Side-chain replacements in a nanobody against a cysteine methyltransferase

Target, a cysteine methyltransferase from Actinomycetes: MSSPEEYAEAVLVLVESVPAGRATTYGAIADVLQEQLGTGGPRTVARVMATDGSGVPWWRCVRADGTLPGHLIAEALQSWYAEGTPVRGDRVDLPKAFWQPSPGA

Starting nanobody (numbered sequentially, not by an antibody scheme): QVQLVESGGGLVQAGGSLRLSCAASGFVSDIPGTAWFRRAPGKEREFVAAIIWISDGTFYTDSVKGRFTISRDHAKNTVSLQMNSLRPEDTAVYYCAARVGKIYGLGGFDYWGQGTRVTVSA

None of these binders was made or assayed; all structures and binding effects are predictions.

Step 1. I52→V was predicted to weaken binding. In the starting design, this CDR2 isoleucine rested against target E6, E9 and A10, on the first helix. Valine is a carbon smaller and may have filled that space less well, though the variant could not be placed reliably on the target. The starting design remained the parent.

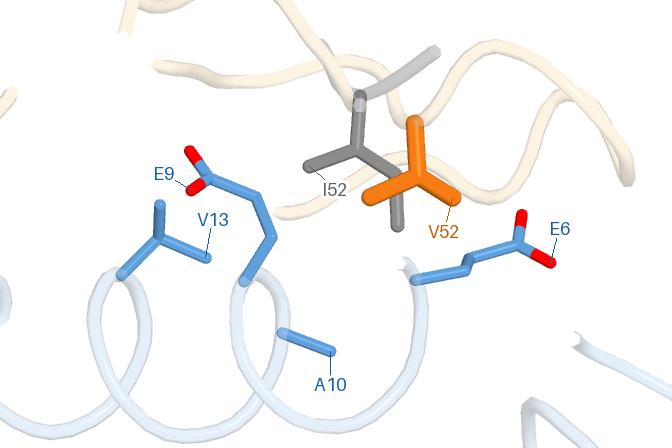
I52→V beside target E6, E9, A10 and V13, with the old side chain gray, the new one orange and target residues blue. In every panel, a dashed line is a polar contact in that particular model; some don't hold up in repeat predictions, and the text doesn't count them.

Step 2. With T58→L + I103→E + L106→Y, predicted affinity decreased, and the set was dropped. Binder T58, in CDR2, had hydrogen-bonded to target Q36 and A105. In CDR3, L106 had made backbone hydrogen bonds to target S54 and G55, while I103 had no consistent partner. Leucine lacks threonine's hydroxyl, and glutamate adds negative charge near an acidic surface, but no dependable complex emerged to tell these possible costs apart.

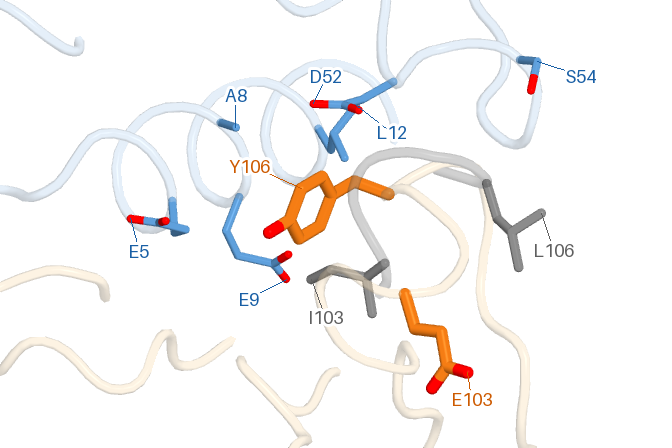
L106→Y and I103→E overlaid on the parent's pose, with target E5, E9, L12, D52 and S54.

Step 3. G105→Y, in CDR3, was predicted to impair binding and was not kept. The glycine's backbone had hydrogen-bonded to target D52. The variant's placement was uncertain, but glycine allows close approach and unusual backbone angles, and a bulky ring plausibly interfered with one or both.

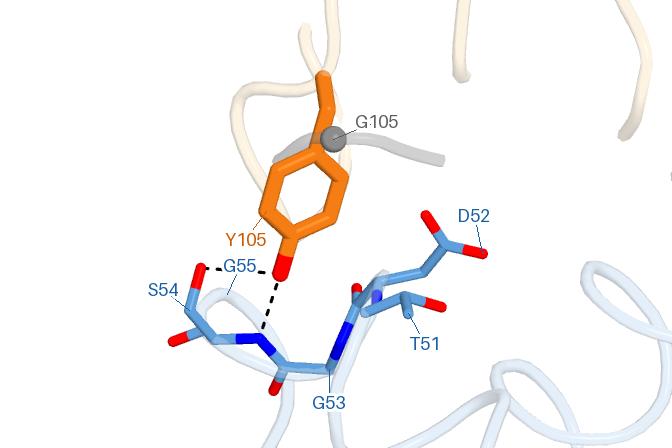
G105→Y with target T51 through G55.

Step 4. I52→L was predicted to strengthen binding. Leucine kept the contacts with target E6, E9 and A10 and also reached target L37. It has isoleucine's size but branches one carbon farther out, so shape probably made the difference. Elsewhere, binder I54 gained a backbone hydrogen bond to target E6, binder Y60 met target G104, and a backbone bond from binder T58 moved from target A105 to G104. Although CDR3 lost backbone bonds to target D52 and G55, this design became the parent.

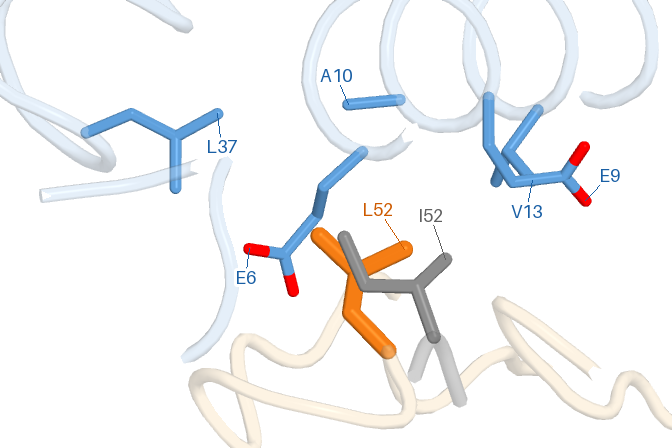
I52→L with target E6, E9, A10, V13 and L37.

Step 5. S55→G, in CDR2, increased predicted affinity and was carried forward. Serine had hydrogen-bonded to target E6, which glycine only grazed, so the local contacts did not explain the gain. Nearby, binder W53 gained a backbone hydrogen bond to target E9 and binder I54 settled against target E5, while some other contacts with target E6 and G104 disappeared. Glycine's flexibility may have let the loop seat itself more favorably.

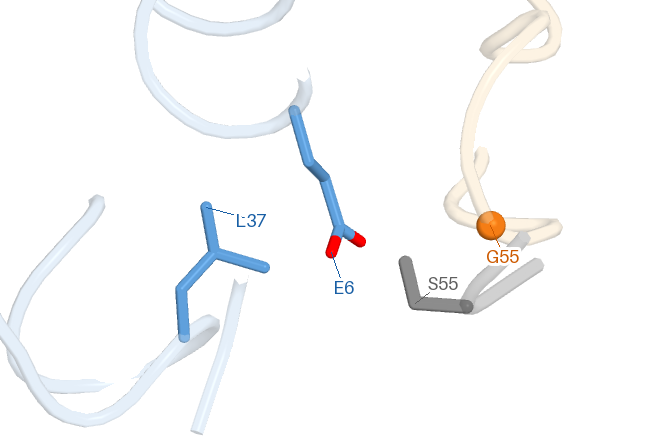
S55→G with target E6 and L37.

Step 6. A50→T + L52→F + G107→D was expected to give a much weaker binder, and the parent stood. In CDR2, A50 and L52 had both lain against target V13, while G107 in CDR3 had shared a backbone hydrogen bond with target D52. No reliable arrangement was found for the variant. Crowding at the helix and repulsion between aspartates were both plausible, but neither was isolated.

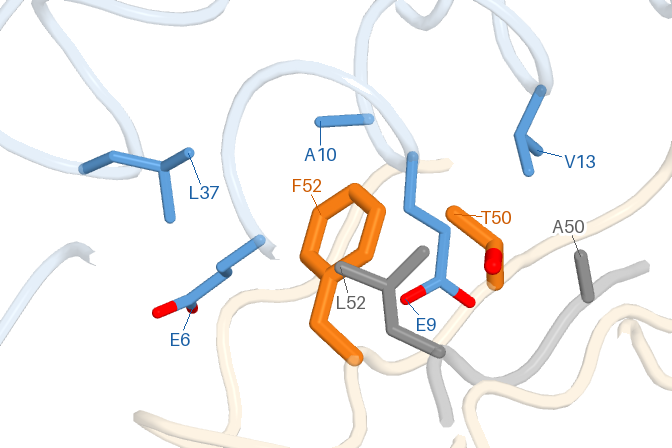
L52→F and A50→T with target E6, E9, A10, V13 and L37.

Step 7. L52→Y was predicted to weaken binding sharply and was discarded. Leucine had fitted against target E9, A10 and V13, whereas the tyrosine variant had no well-defined position. Together with the valine and isoleucine results, this suggested a space suited to a medium aliphatic side chain and too tight for a ring.

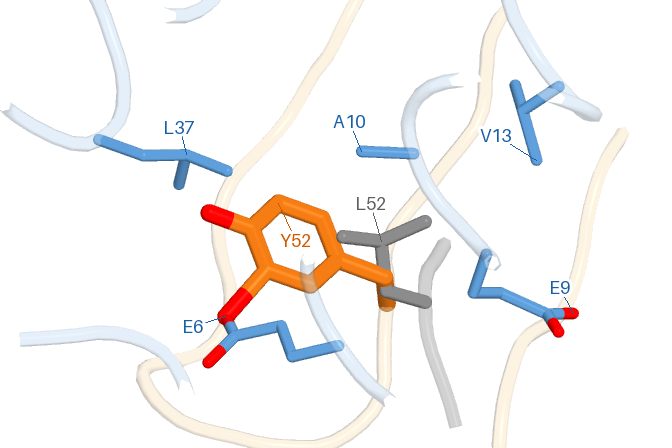
L52→Y with target E6, E9, A10, V13 and L37.

Step 8. G33→K + F59→Y + G105→R was far inferior by the score, leaving the parent unchanged. Binder F59, in CDR2, had occupied a largely nonpolar patch formed by target A10, V13, L14, L33 and Q36, where burying a hydroxyl could be costly. The other replacements put long side chains on binder G33, which had skimmed target E9, and binder G105, which had bonded to target D52. Without a trustworthy complex, the cause stayed open.

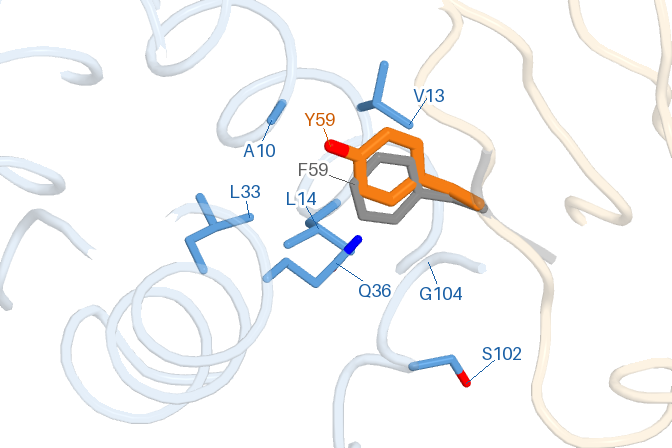
F59→Y with target A10, V13, L14, L33 and Q36.

Step 9. After I54→S + R99→L + L106→A, predicted affinity decreased steeply, and none was retained. Binder I54 had leaned on target E5 and E6, R99 in CDR3 had formed a salt bridge with target E16, and binder L106 had only brushed the target. The new contacts could not be established, but serine offers less packing surface than isoleucine, and leucine cannot form a salt bridge.

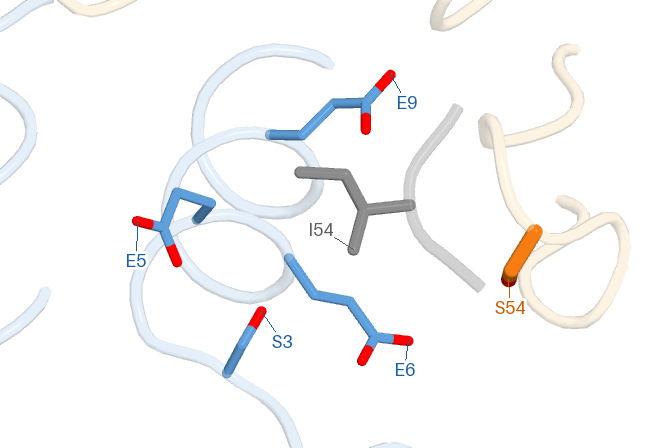
I54→S overlaid on the parent's pose, with target S3, E5, E6 and E9.

Step 10. L106→V left predicted affinity about the same, so leucine stayed. It had lightly touched target D52 and G55, while valine made backbone hydrogen bonds to target S54 and G55. Such bonds need no particular side chain, which may be why these two aliphatic residues were nearly interchangeable.

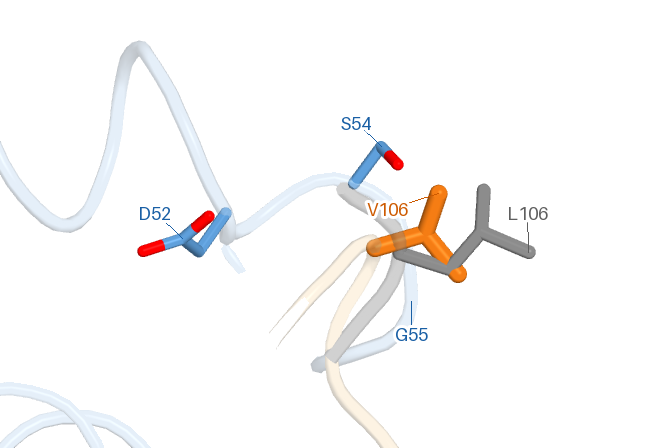
L106→V with target D52, S54 and G55.

Step 11. A50→L + I54→N + G105→Y was predicted to impair binding severely and was set aside. It enlarged the residue facing target V13, made the one against target E5 and E6 polar, and removed the glycine bonded to target D52. The binding geometry was unresolved. G105→Y had been unfavorable alone in an earlier parent, but its share of this loss was unknown.

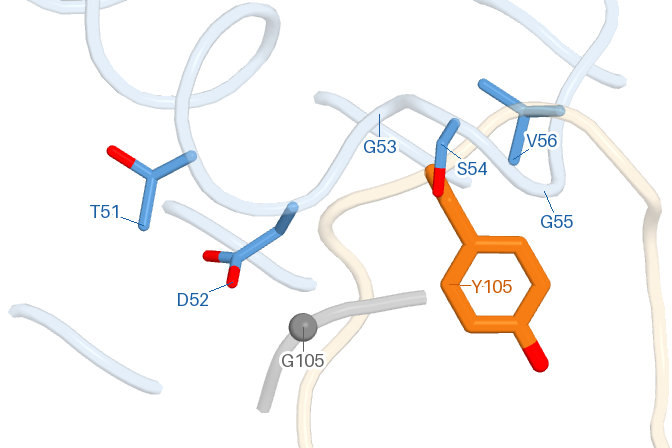
G105→Y overlaid on the parent's pose, with target T51 through V56.

Step 12. The L52→F + T58→I + L106→F variant was expected to be a far weaker binder and was not adopted. Binder T58 and L106 had made only glancing contacts in the parent, whereas L52 had sat against target E9, A10 and V13. No convincing complex was obtained. The result fitted the idea that position 52 lacked room for a ring, although the other replacements could have contributed.

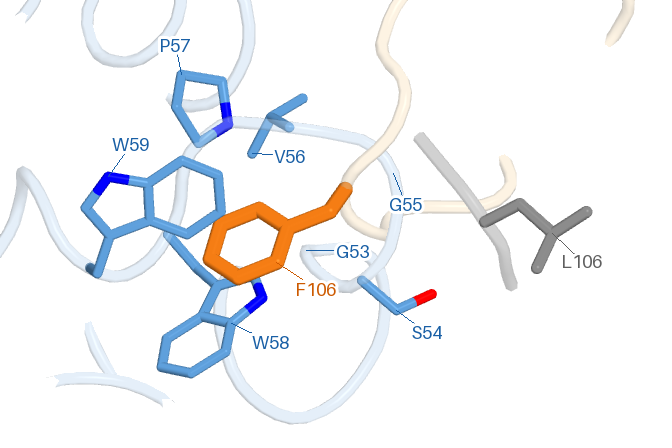
L106→F overlaid on the parent's pose, with target G53 through W59.

Step 13. P32→K + G57→S + F109→Y was predicted to improve binding greatly and gave the new parent. Neither P32 in CDR1 nor G57 in CDR2 had engaged the target consistently. Now K32 formed a salt bridge with target E5 and lay along E9, while S57 hydrogen-bonded to target E6. In CDR3, Y109 rested on target E16 as phenylalanine had. Binder R99 also recovered its salt bridge to target E9 and its contact with L12, though binder W53 and G105 lost backbone bonds. A better match to the helix's glutamates was a likely reason, but no single replacement could be credited.

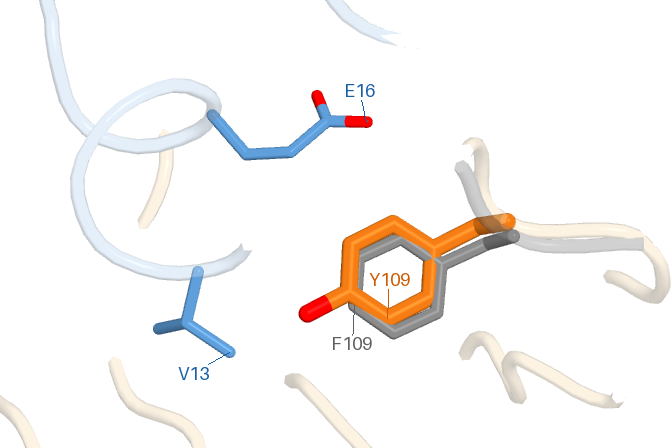
F109→Y with target V13 and E16.

Step 14. G108→Y, in CDR3, was inferior by the score and was not carried forward. Glycine had scarcely reached the target. Tyrosine hydrogen-bonded to target E9, pressed against L12, V13, E16 and V56, and made a backbone bond to target G55. However, binder K32 lost its salt bridge to target E5, and binder A50 and R99 lost their packing on target V13 and L12, respectively. The ring may have displaced interactions worth more than those it added.

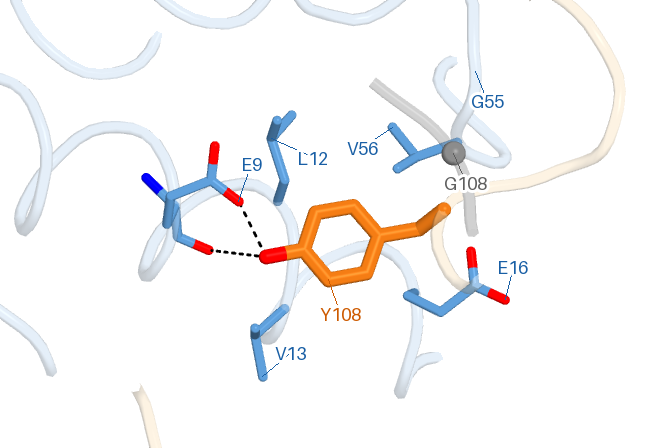
G108→Y with target E9, L12, V13, E16, G55 and V56.

Step 15. I54→S, this time alone, was predicted to weaken binding greatly, so isoleucine was kept. It had covered target E5 and E6, while serine made only faint contact with E6. Glutamate has a nonpolar stem beneath its charged tip, and packing against those stems probably made a hydrophobic residue valuable on this acidic surface.

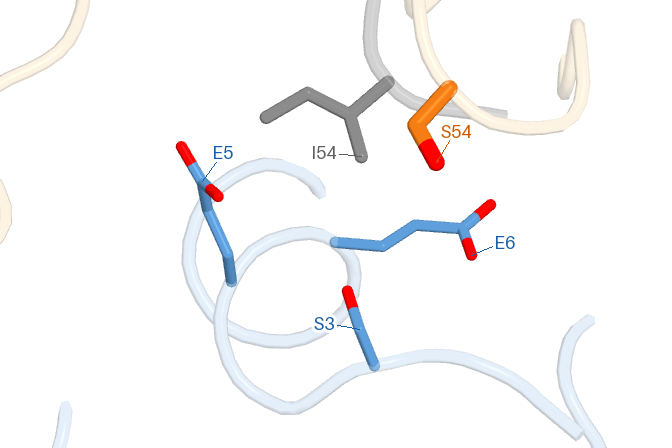
I54→S with target S3, E5 and E6.

Step 16. R99→H caused a large decrease in predicted affinity, and the parent was retained. Arginine had stretched along target E9 and L12 and formed a salt bridge with E9. The variant could not be positioned with confidence, but histidine is shorter and mostly uncharged at neutral pH, so it probably supplied neither the reach nor the charge.

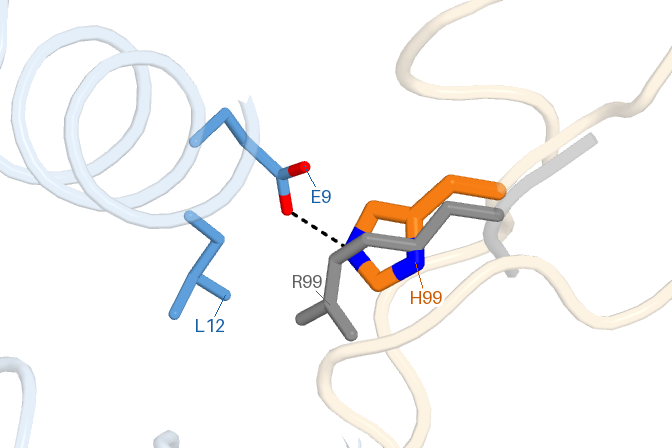
R99→H with target E9 and L12.

The best design came from step 13 and carried P32→K + I52→L + S55→G + G57→S + F109→Y. It was expected to be a much stronger binder than the starting nanobody, and its interface was modelled with confidence.

Final sequence: QVQLVESGGGLVQAGGSLRLSCAASGFVSDIKGTAWFRRAPGKEREFVAAILWIGDSTFYTDSVKGRFTISRDHAKNTVSLQMNSLRPEDTAVYYCAARVGKIYGLGGYDYWGQGTRVTVSA

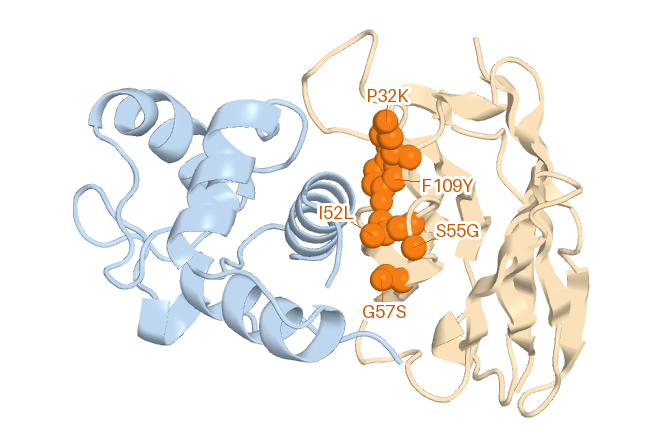
The final complex, with the target pale blue, the binder pale orange and side chains that differ from the start as orange spheres.

Overall, the predictions favored a binder that covered the nonpolar face of the target's first helix and paired with the glutamates along it. Binder F47, A50, L52 and F59 covered the patch around target A10 and V13, with leucine the best residue tried at 52. Position 54 favored hydrophobic isoleucine over serine against target E5 and E6, and position 99 favored long, positive arginine against target E9 and L12. Lysine at binder 32, serine at 57 and tyrosine at 109 were favored as a group, facing target E5, E6 and E16. Framework residues Y60, D62 and K65 contacted the target's C-terminal tail, though they were never varied.

The predictions disfavored valine or a ring at binder 52, shortening of I54 or R99, and bulky residues in place of the CDR3 glycines at 105 and 108. Enlarging binder A50 or adding a hydroxyl to F59 appeared only in unfavorable combinations, so those cautions were less certain. Added contacts alone did not ensure a predicted gain, and each had to be weighed against what the rest of the interface lost.